# Editing a nanobody against a Tad2 protein

The starting design was a nanobody modelled against a Thoeris anti-defense Tad2 family protein from Synergistaceae. All structures and binding effects here came from computation rather than experiment.

Target sequence: MLRSTLFRKRPVYVDAMKYDGKNGEDVANWLKERVIVAQNHVVVRTLSGNIYGDVGDYIIRGVDGDFSICNPDVFEKAYEPVEGVRSTPRMSFGEAFDFIRKYPGAYMRLPKWSPDVKIKVKRPETGSDMSAPYLYVESRFGTVPWKETMIELFSEEWEVGDKCGPYKH

Starting nanobody: QVQLVESGGGLVQAGGSLRLSCAASGSTSGVWGKGWYRQAPGKQRELVATIIDDGNTLYADSVKGRFTISRDNAKNTVYLQMNSLKPEDTAVYYCRHGFQDGDDAYSYWGQGTQVTVSS

Backbone model:
């Protein structure tokens, strides 16, 4: 008879905001068009559907860039605030590349680049001369195919994010 | 490309009723929430009511029990039935459609319809 295998979740940092019924503007500024705020309720549109929260609930941005909602009793037992300077999780090129291949609209970047500079995946479209996917740079100067260096490929300082912004501790 | 046209606003006495309509032109694919917001002069735009693609509805506390949101998917139209109107309900009412398009989320807004409730 088959049995499940015991696993332990790796420690990770999340961004979270408590909806207190009075901070709807802050919630909307954070989540933009992914949220509808009523006075006593929030609805967050995630990649897998709608989630609902009440006053006192925490809205959590997970490591995959998607959102969840947790009631205050559970959240406050499972999470603690982290003091100090906020930072975005850092990873190898391979880890970041795997992320942006999996999640449409996701990007990767190095922290020292100008904030507008992002690497994204472009996939072939019907009628396109490009027959294979490629990485491109998006910036205030436009969009160009990405030309990598060995320094970049071997960096472990890569960050990932999406339209809602970079992931942070 | 979606255009939203509101109708049904006007002048009504306190205690009266109005029914707002918001007709959408274009595809409703990807719309996850449809609703109404209002803005009185000198005030911030606020949510009045919304209907979510799973069928659930949300209302502002100030209108709960008096206003009812509904939809007719065949006509691409969302409605707001406003009963027991009060002078405090006087505002421009805006229709909103929220979209999720793969990796993006965005909104379309109507131009607004005036509702005036006289005492």
């Amino acid at each position: 008879m088959l049995r499940s295998t015991l696993f332990r979740k790796r420690p990770v940092y999340v961004d979270a905001m408590k909806y207190d019924g009075k901070n709807g503007e802050d919630v909307a500024n954070w989540l933009k068009e992914r949220v509808i705020v009523a006075q006593n309720h929030v609805v967050v549109r995630t990649l897998s559907g709608n989630i609902y929260g009440d006053v006192g609930d925490y809205i959590i941005r997970g490591v995959d860039g998607d959102f969840s909602i947790c009631n205050p009793d559970v959240f406050e037992k499972a999470y603690e605030p982290v003091e100090g300077v906020r930072s975005t999780p850092r990873m190898s090129f391979g880890e970041a590349f795997d992320f942006i291949r999996k999640y449409p609209g996701a990007y990767m970047r190095l922290p020292k680049w100008s904030p507008d500079v992002k690497i994204k995946v472009k996939r072939p479209e019907t009628g396109s001369d490009m027959s294979a996917p490629y990485l491109y740079v998006e910036s205030r100067f436009g969009t160009v195919p990405w030309k990598e260096t060995m320094i970049e490929l071997f960096s472990e300082e890569w960050e990932v994010g999406d339209k809602c912004g970079p992931y942070k501790h | 490309q979606v255009q939203l046209v509101e109708s049904g606003g006007g002048l009504v006495q306190a205690g009266g009723s109005l029914r707002l309509s918001c007709a959408a032109s274009g595809s409703t694919s990807g719309v996850w929430g449809k609703g109404w917001y209002r803005q009185a002069p000198g005030k911030q735009r606020e949510l009045v009511a919304t209907i979510i693609d799973d069928g659930n509805t949300l209302y502002a506390d100030s209108v709960k029990g008096r206003f009812t949101i509904s939809r007719d998917n065949a006509k691409n139209t969302v409605y707001l039935q406003m009963n027991s109107l009060k002078p405090e309900d006087t505002a421009v009412y805006y229709c909103r459609h929220g979209f999720q398009d793969g990796d993006d989320a965005y909104s379309y807004w109507g131009q607004g319809t005036q509702v005036t409730v006289s005492s």

Residues are numbered sequentially along each chain, not by an antibody scheme. The nanobody lay across the target's strands, with CDR1 against Ile36 and Val43, CDR2 by Asn50 and Tyr52, and CDR3 reaching Glu33, Arg34 and Arg45. Each variant was built on and compared with the template, the best design up to that point.

## CDR3 and the target's arginines

The first edit was glutamine 100 to tyrosine. The glutamine had rested against the target's Arg45 and hydrogen-bonded to it. In the prediction, this variant looked like an improvement, and it became the template. Tyr100 gave up the hydrogen bond but touched the target's Arg34, Arg45 and Leu47, probably because a ring offers long arginine side chains a broad surface.

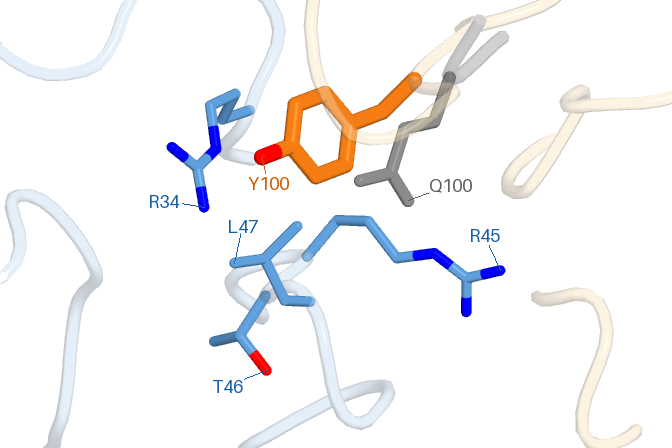
Glutamine 100 to tyrosine near the target's Arg34, Arg45 and Leu47, with the old side chain gray, the new one orange and target residues blue. These views use one predicted model apiece and draw its polar contacts as dashes; the discussion ignores those that don't recur across predictions.

Next came alanine 105 to phenylalanine, where the alanine had only grazed the target's Glu33 and Arg34. Taken on its own, the edit appeared to disfavor predicted binding. Phe105 lay against Glu33, Arg34 and Arg45, but Tyr100 lost the target's Arg34 and Leu47, so the rings may have competed for space.

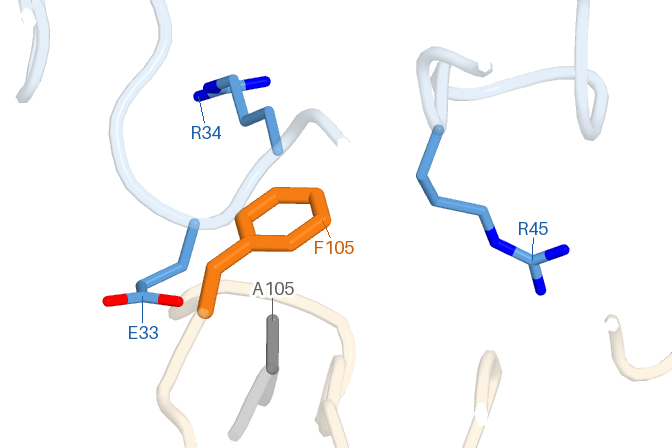
Alanine 105 to phenylalanine beside the target's Glu33, Arg34 and Arg45.

## CDR1, CDR2 and the target's strands

One variant combined aspartate 54 to serine, leucine 58 to glycine and arginine 96 to lysine. On the target, Asp54 had hydrogen-bonded to Asn50 and Tyr52, Leu58 had touched Ala38 and Val43, and Arg96 had formed a salt bridge with Glu33. With these edits, the modelled association deteriorated sharply. No reliable pose emerged, and although each edit shortened a contacting side chain, none could be singled out.

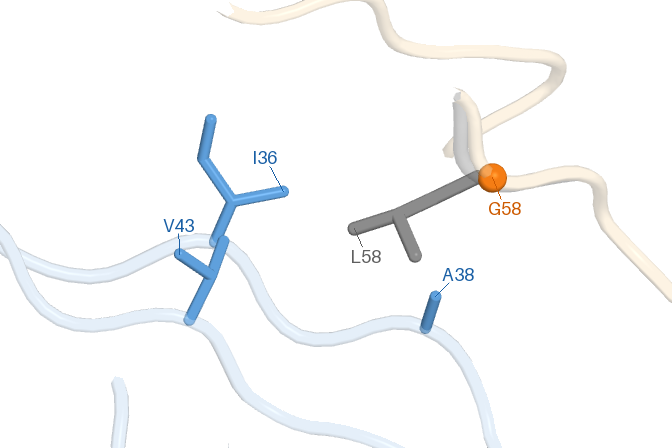
Leucine 58 to glycine, overlaid on the template's pose near the target's Ile36, Ala38 and Val43.

Tryptophan 32 to phenylalanine altered a residue that spanned the target's Arg34, Val35, Ile36, Val43 and Arg45. Honestly, the prediction looked like a long step backward. Phe32 gained the target's Asn50 but lost Arg34 and Val35, suggesting that the smaller ring could not cover the patch in this template.

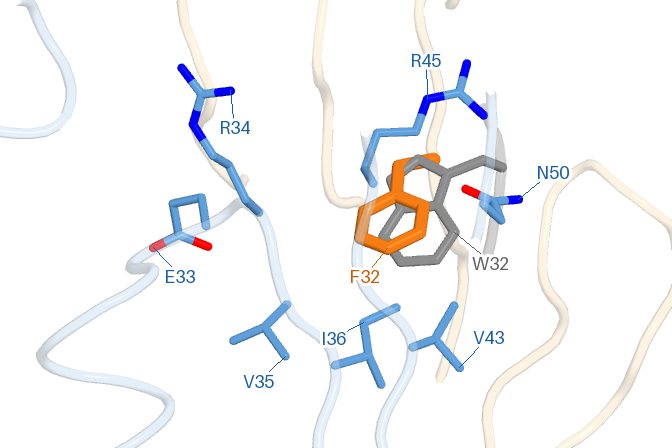
Tryptophan 32 to phenylalanine among the target's Arg34, Val35, Ile36, Val43, Arg45 and Asn50.

Leucine 58 to tyrosine enlarged the side chain lying on the target's Ala38 and Val43. By itself, it appeared to weaken computed binding. Tyr58 added the target's His41 and Tyr52, but Asp54 lost its hydrogen bond to Asn50 and Asn56 no longer lay against Tyr52. The ring may have unsettled its CDR2 neighbors.

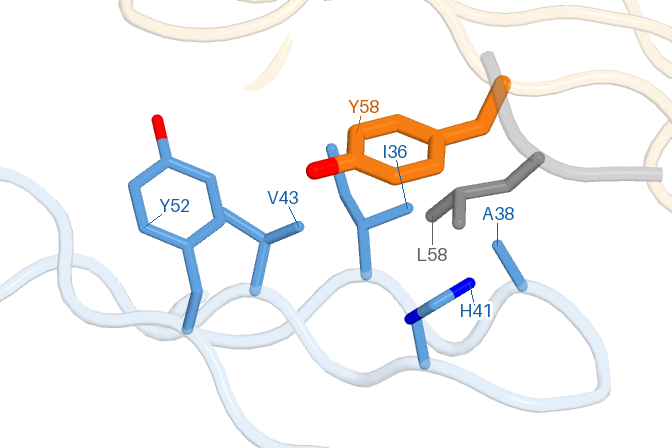
Leucine 58 to tyrosine near the target's Ala38, His41, Val43 and Tyr52.

Isoleucine 52 to phenylalanine, glycine 98 to tryptophan and alanine 105 to phenylalanine then came together. Ile52 had only brushed the target's Ile36, Val43, Asn50 and Tyr52, Gly98 had made no lasting contact, and Ala105 had skimmed Glu33 and Arg34. With this trio, the predicted association improved, and all three edits entered the template.

Phe52 settled on the target's Ile36, Val43 and Tyr52, Trp98 on Ile36, and Phe105 on Glu33, Arg34 and Arg45. Tyr100 again lost the target's Arg34 and Leu47, but now hydrogen-bonded to Arg45. Covering the hydrophobic strands more fully plausibly helped, though no single edit could take the credit, and Phe105 alone had fared worse.

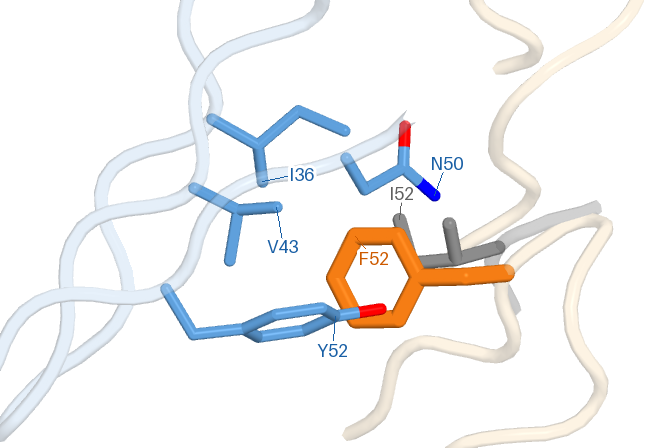
Isoleucine 52 to phenylalanine by the target's Ile36, Val43, Asn50 and Tyr52.

Tryptophan 32 to phenylalanine was tried on this template, where the tryptophan also reached the target's Asn50. This time the prediction looked like a wash, and Trp32 stayed. Phe32 kept every partner and added the target's Val44, while the binder's Asp103 gained a salt bridge with Arg34. The added rings may have supported the smaller side chain, which would explain why one edit behaved so differently in two backgrounds.

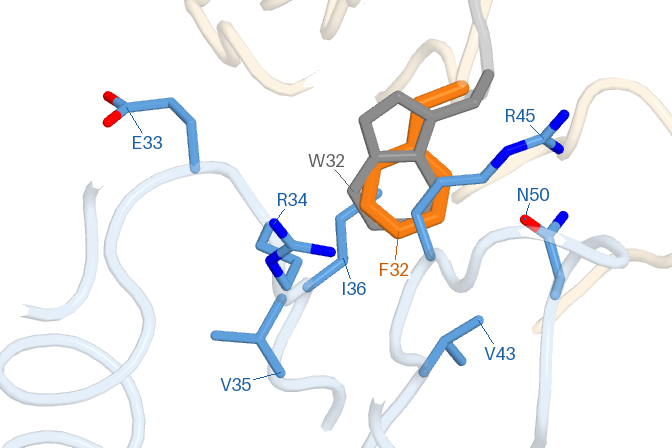
Tryptophan 32 to phenylalanine near the target's Arg34, Ile36, Val43 and Arg45, with the template overlaid on the variant's pose.

## CDR3 around Glu33, Ile36 and Arg45

Serine 107 to glutamate replaced a hydrogen-bond partner of the target's Glu33. On its own, the edit appeared to disfavor predicted binding strongly. The variant could not be placed with confidence, plausibly because two negative charges would have faced each other.

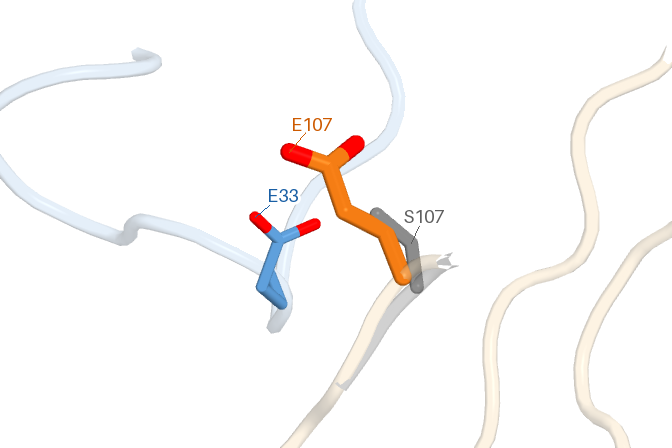
Serine 107 to glutamate, overlaid on the template's pose beside the target's Glu33.

Tyrosine 100 to phenylalanine removed the hydroxyl from a residue that both leaned on and hydrogen-bonded to the target's Arg45. With this edit, the modelled association seemed to hold, and the template kept Tyr100. Phe100 still lay against Arg45, suggesting that the ring mattered more than the hydrogen bond.

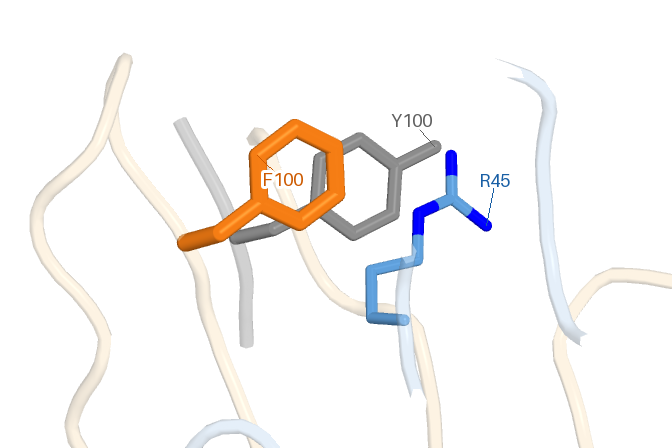
Tyrosine 100 to phenylalanine next to the target's Arg45.

Tryptophan 98 to arginine exchanged the ring resting on the target's Ile36 for a positive charge. The prediction looked like a step backward. Arg98 still touched Ile36, formed a salt bridge with the target's Glu33 and hydrogen-bonded to the backbone of Glu33 and Val35. However, the binder's Trp32 lost Asn50, and its Asp61 lost a backbone hydrogen bond to Gln39. The new polar contacts may not have repaid the cost of shedding water and losing the ring.

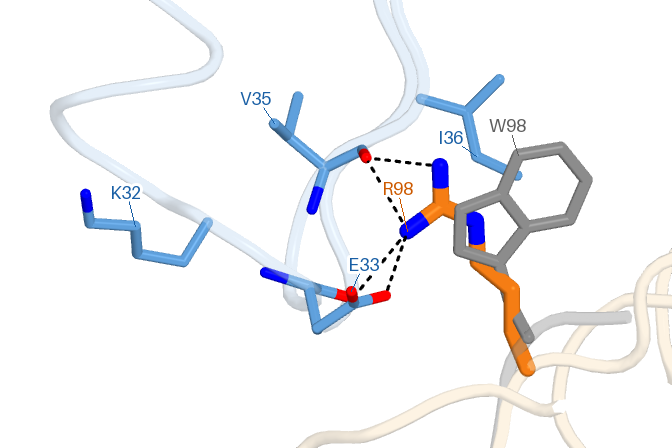
Tryptophan 98 to arginine near the target's Glu33, Val35 and Ile36.

Another variant joined the binder's glycine 33 to glutamate, asparagine 56 to aspartate and phenylalanine 105 to aspartate. On the target, the glycine had grazed Ile36, the asparagine had touched and hydrogen-bonded to Tyr52, and the phenylalanine had covered Glu33, Arg34 and Arg45. Taken together, the edits appeared to undermine computed binding badly. No dependable pose was found. Acids near hydrophobic Ile36 or acidic Glu33 were possible causes, but their effects could not be separated.

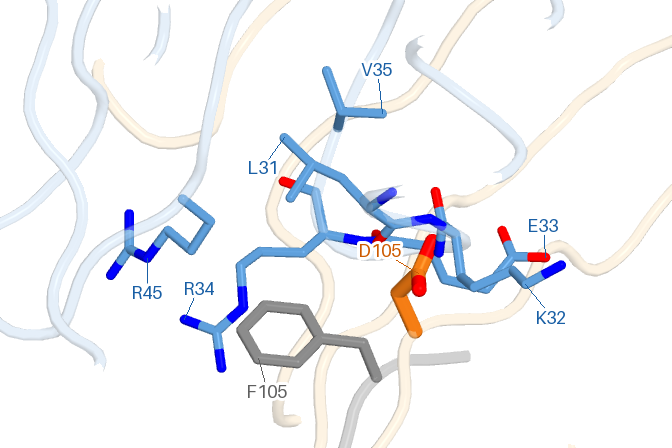
Phenylalanine 105 to aspartate, overlaid on the template's pose near the target's Glu33, Arg34 and Arg45.

## CDR2 from Tyr52 to His41

The binder's phenylalanine 52 to glutamate put a charge where the ring had met the target's Ile36, Val43 and Tyr52. With it, the predicted association deteriorated severely. The pose became uncertain, probably because a carboxylate is costly to bury against nonpolar side chains.

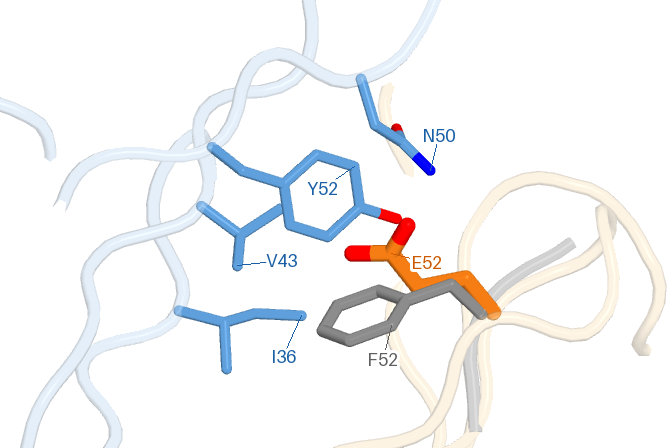
Phenylalanine 52 to glutamate, overlaid on the template's pose by the target's Ile36, Val43 and Tyr52.

Leucine 58 to asparagine changed a residue that now rested on the target's His41. Honestly, this variant looked like a setback in the model. Asn58 kept that contact, but the binder's Asp61 lost its hydrogen bond to the target's Asn40. Together with the tyrosine result, this hinted that a medium-sized nonpolar side chain best suited this edge.

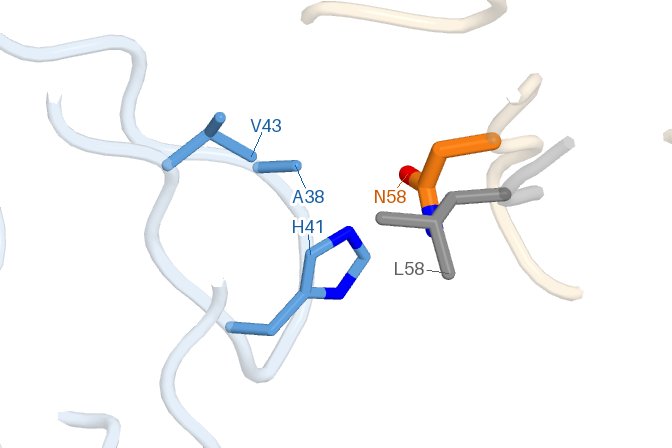
Leucine 58 to asparagine near the target's Ala38, His41 and Val43.

The binder's glycine 33 to aspartate came with aspartate 54 to tyrosine and leucine 58 to tyrosine. The old residues had, respectively, brushed the target's Ile36, hydrogen-bonded to Tyr52 and touched His41. As a set, the edits appeared to disfavor predicted binding heavily. No trustworthy pose remained to show whether the added charge, the added bulk or the lost hydrogen bond was responsible.

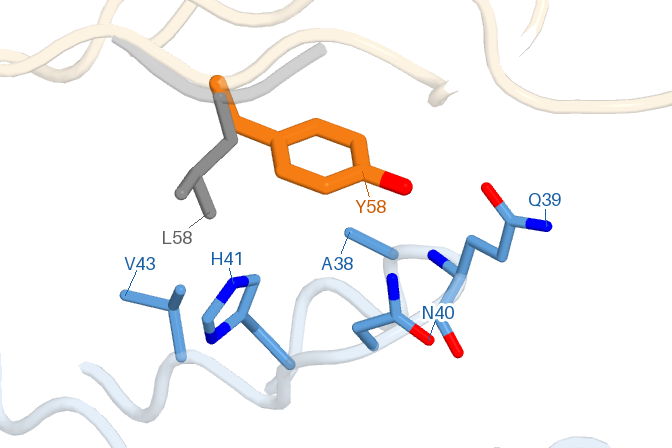
Leucine 58 to tyrosine, overlaid on the template's pose near the target's Ala38, His41 and Val43.

## The Glu33 flank and CDR1

Arginine 96 to histidine replaced the salt-bridge partner of the target's Glu33. With this edit, the computed association fell away steeply. The binder found no convincing position, likely because histidine is too short and usually lacks the charge to stand in for arginine.

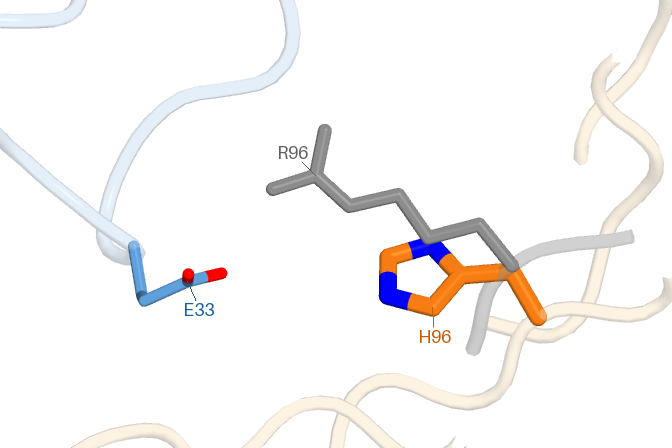
Arginine 96 to histidine, overlaid on the template's pose beside the target's Glu33.

Phenylalanine 105 to asparagine, tyrosine 106 to phenylalanine and serine 107 to aspartate were made together. Phe105 had covered the target's Glu33, Arg34 and Arg45, Tyr106 had skimmed Glu33, and Ser107 had hydrogen-bonded to it. In the prediction, the combination looked like a step down. Asn105 lost Arg45, Phe106 still only grazed Glu33, and Asp107 sat close to that like charge. Despite gains elsewhere, Arg96 lost its salt bridge and Tyr100 its hydrogen bond. Repulsion would fit the earlier glutamate result, but it was not isolated here.

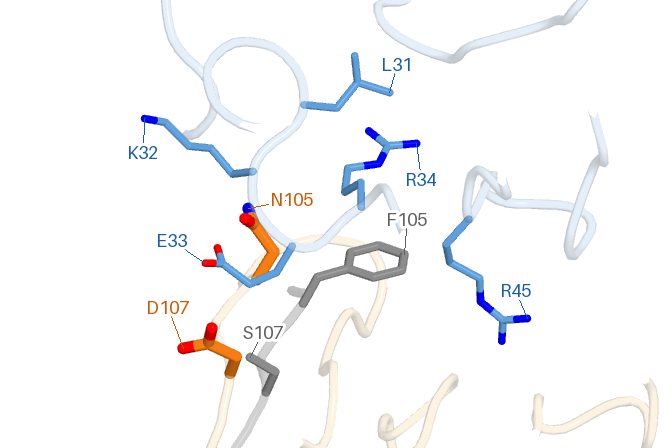
Phenylalanine 105 to asparagine and serine 107 to aspartate near the target's Glu33, Arg34 and Arg45.

Tryptophan 32 to glutamine was combined with tyrosine 100 to aspartate and serine 107 to tyrosine. Trp32 had spanned the target's strands, Tyr100 had engaged Arg45, and Ser107 had hydrogen-bonded to Glu33. Taken together, they appeared to weaken predicted binding greatly. No pose could be trusted, and either the lost rings or crowding at position 107 could have contributed.

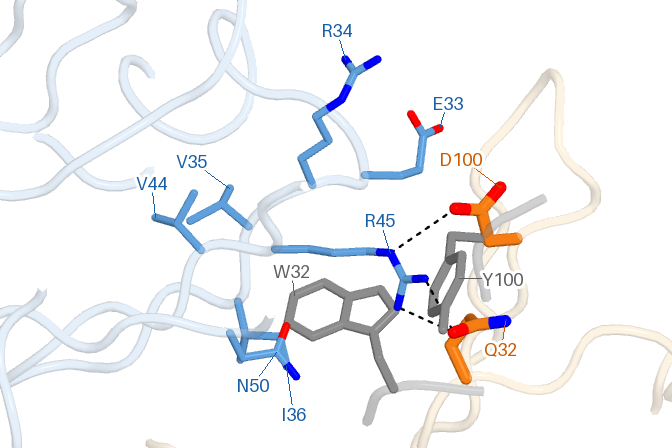
Tryptophan 32 to glutamine and tyrosine 100 to aspartate near the target's Arg34, Ile36, Arg45 and Asn50.

Threonine 28 to isoleucine changed a CDR1 residue with no persistent target contact. With it, the modelled association seemed to hold, and the template kept Thr28. Ile28 made no lasting contact either, so it probably had little to influence.

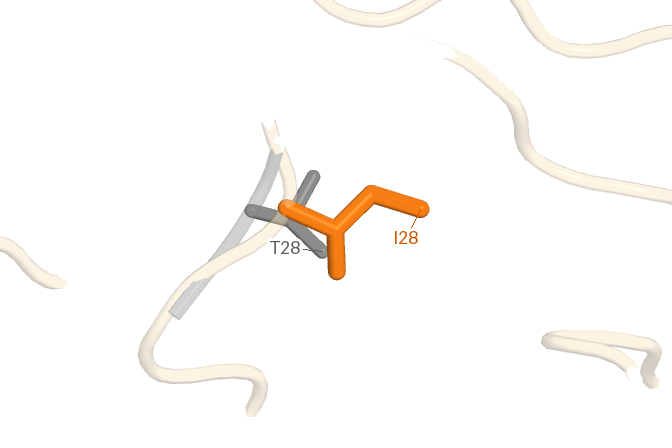
Threonine 28 to isoleucine, with the template overlaid on the variant's pose and no target residue close enough to draw.

## The interface as a whole

The best design carried glutamine 100 to tyrosine, isoleucine 52 to phenylalanine, glycine 98 to tryptophan and alanine 105 to phenylalanine. It was predicted to bind far better than the start, with moderate confidence in the interface.

Final nanobody: QVQLVESGGGLVQAGGSLRLSCAASGSTSGVWGKGWYRQAPGKQRELVATIFDDGNTLYADSVKGRFTISRDNAKNTVYLQMNSLKPEDTAVYYCRHWFYDGDDFYSYWGQGTQVTVSS

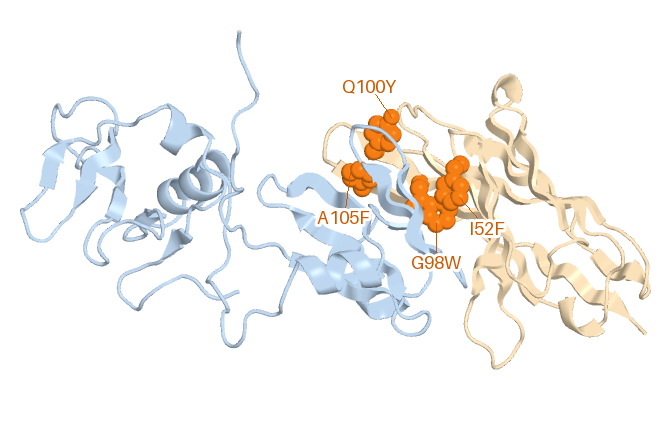
The final complex, with the target pale blue, the binder pale orange and side chains that differ from the start shown as orange spheres.

The predictions favored aromatic cover from binder positions 32, 52 and 98 over the target's hydrophobic patch around Ile36 and Val43. Tryptophan was the safer choice at 32, since phenylalanine served only once other rings were present. Against the target's Arg45, either tyrosine or phenylalanine suited position 100, while Phe105 was supported only in combination.

Around that core, they favored Arg96 and a small, neutral Ser107 facing the target's Glu33, and leucine at 58. The binder's Asp53, Asp54 and Asn56 kept polar links to Arg45, Asn50 and Tyr52, though none was tested alone. The predictions argued against acids at binder positions 52 and 107, against trading Trp98 for arginine, and against gaining contacts at one residue by disturbing its neighbors.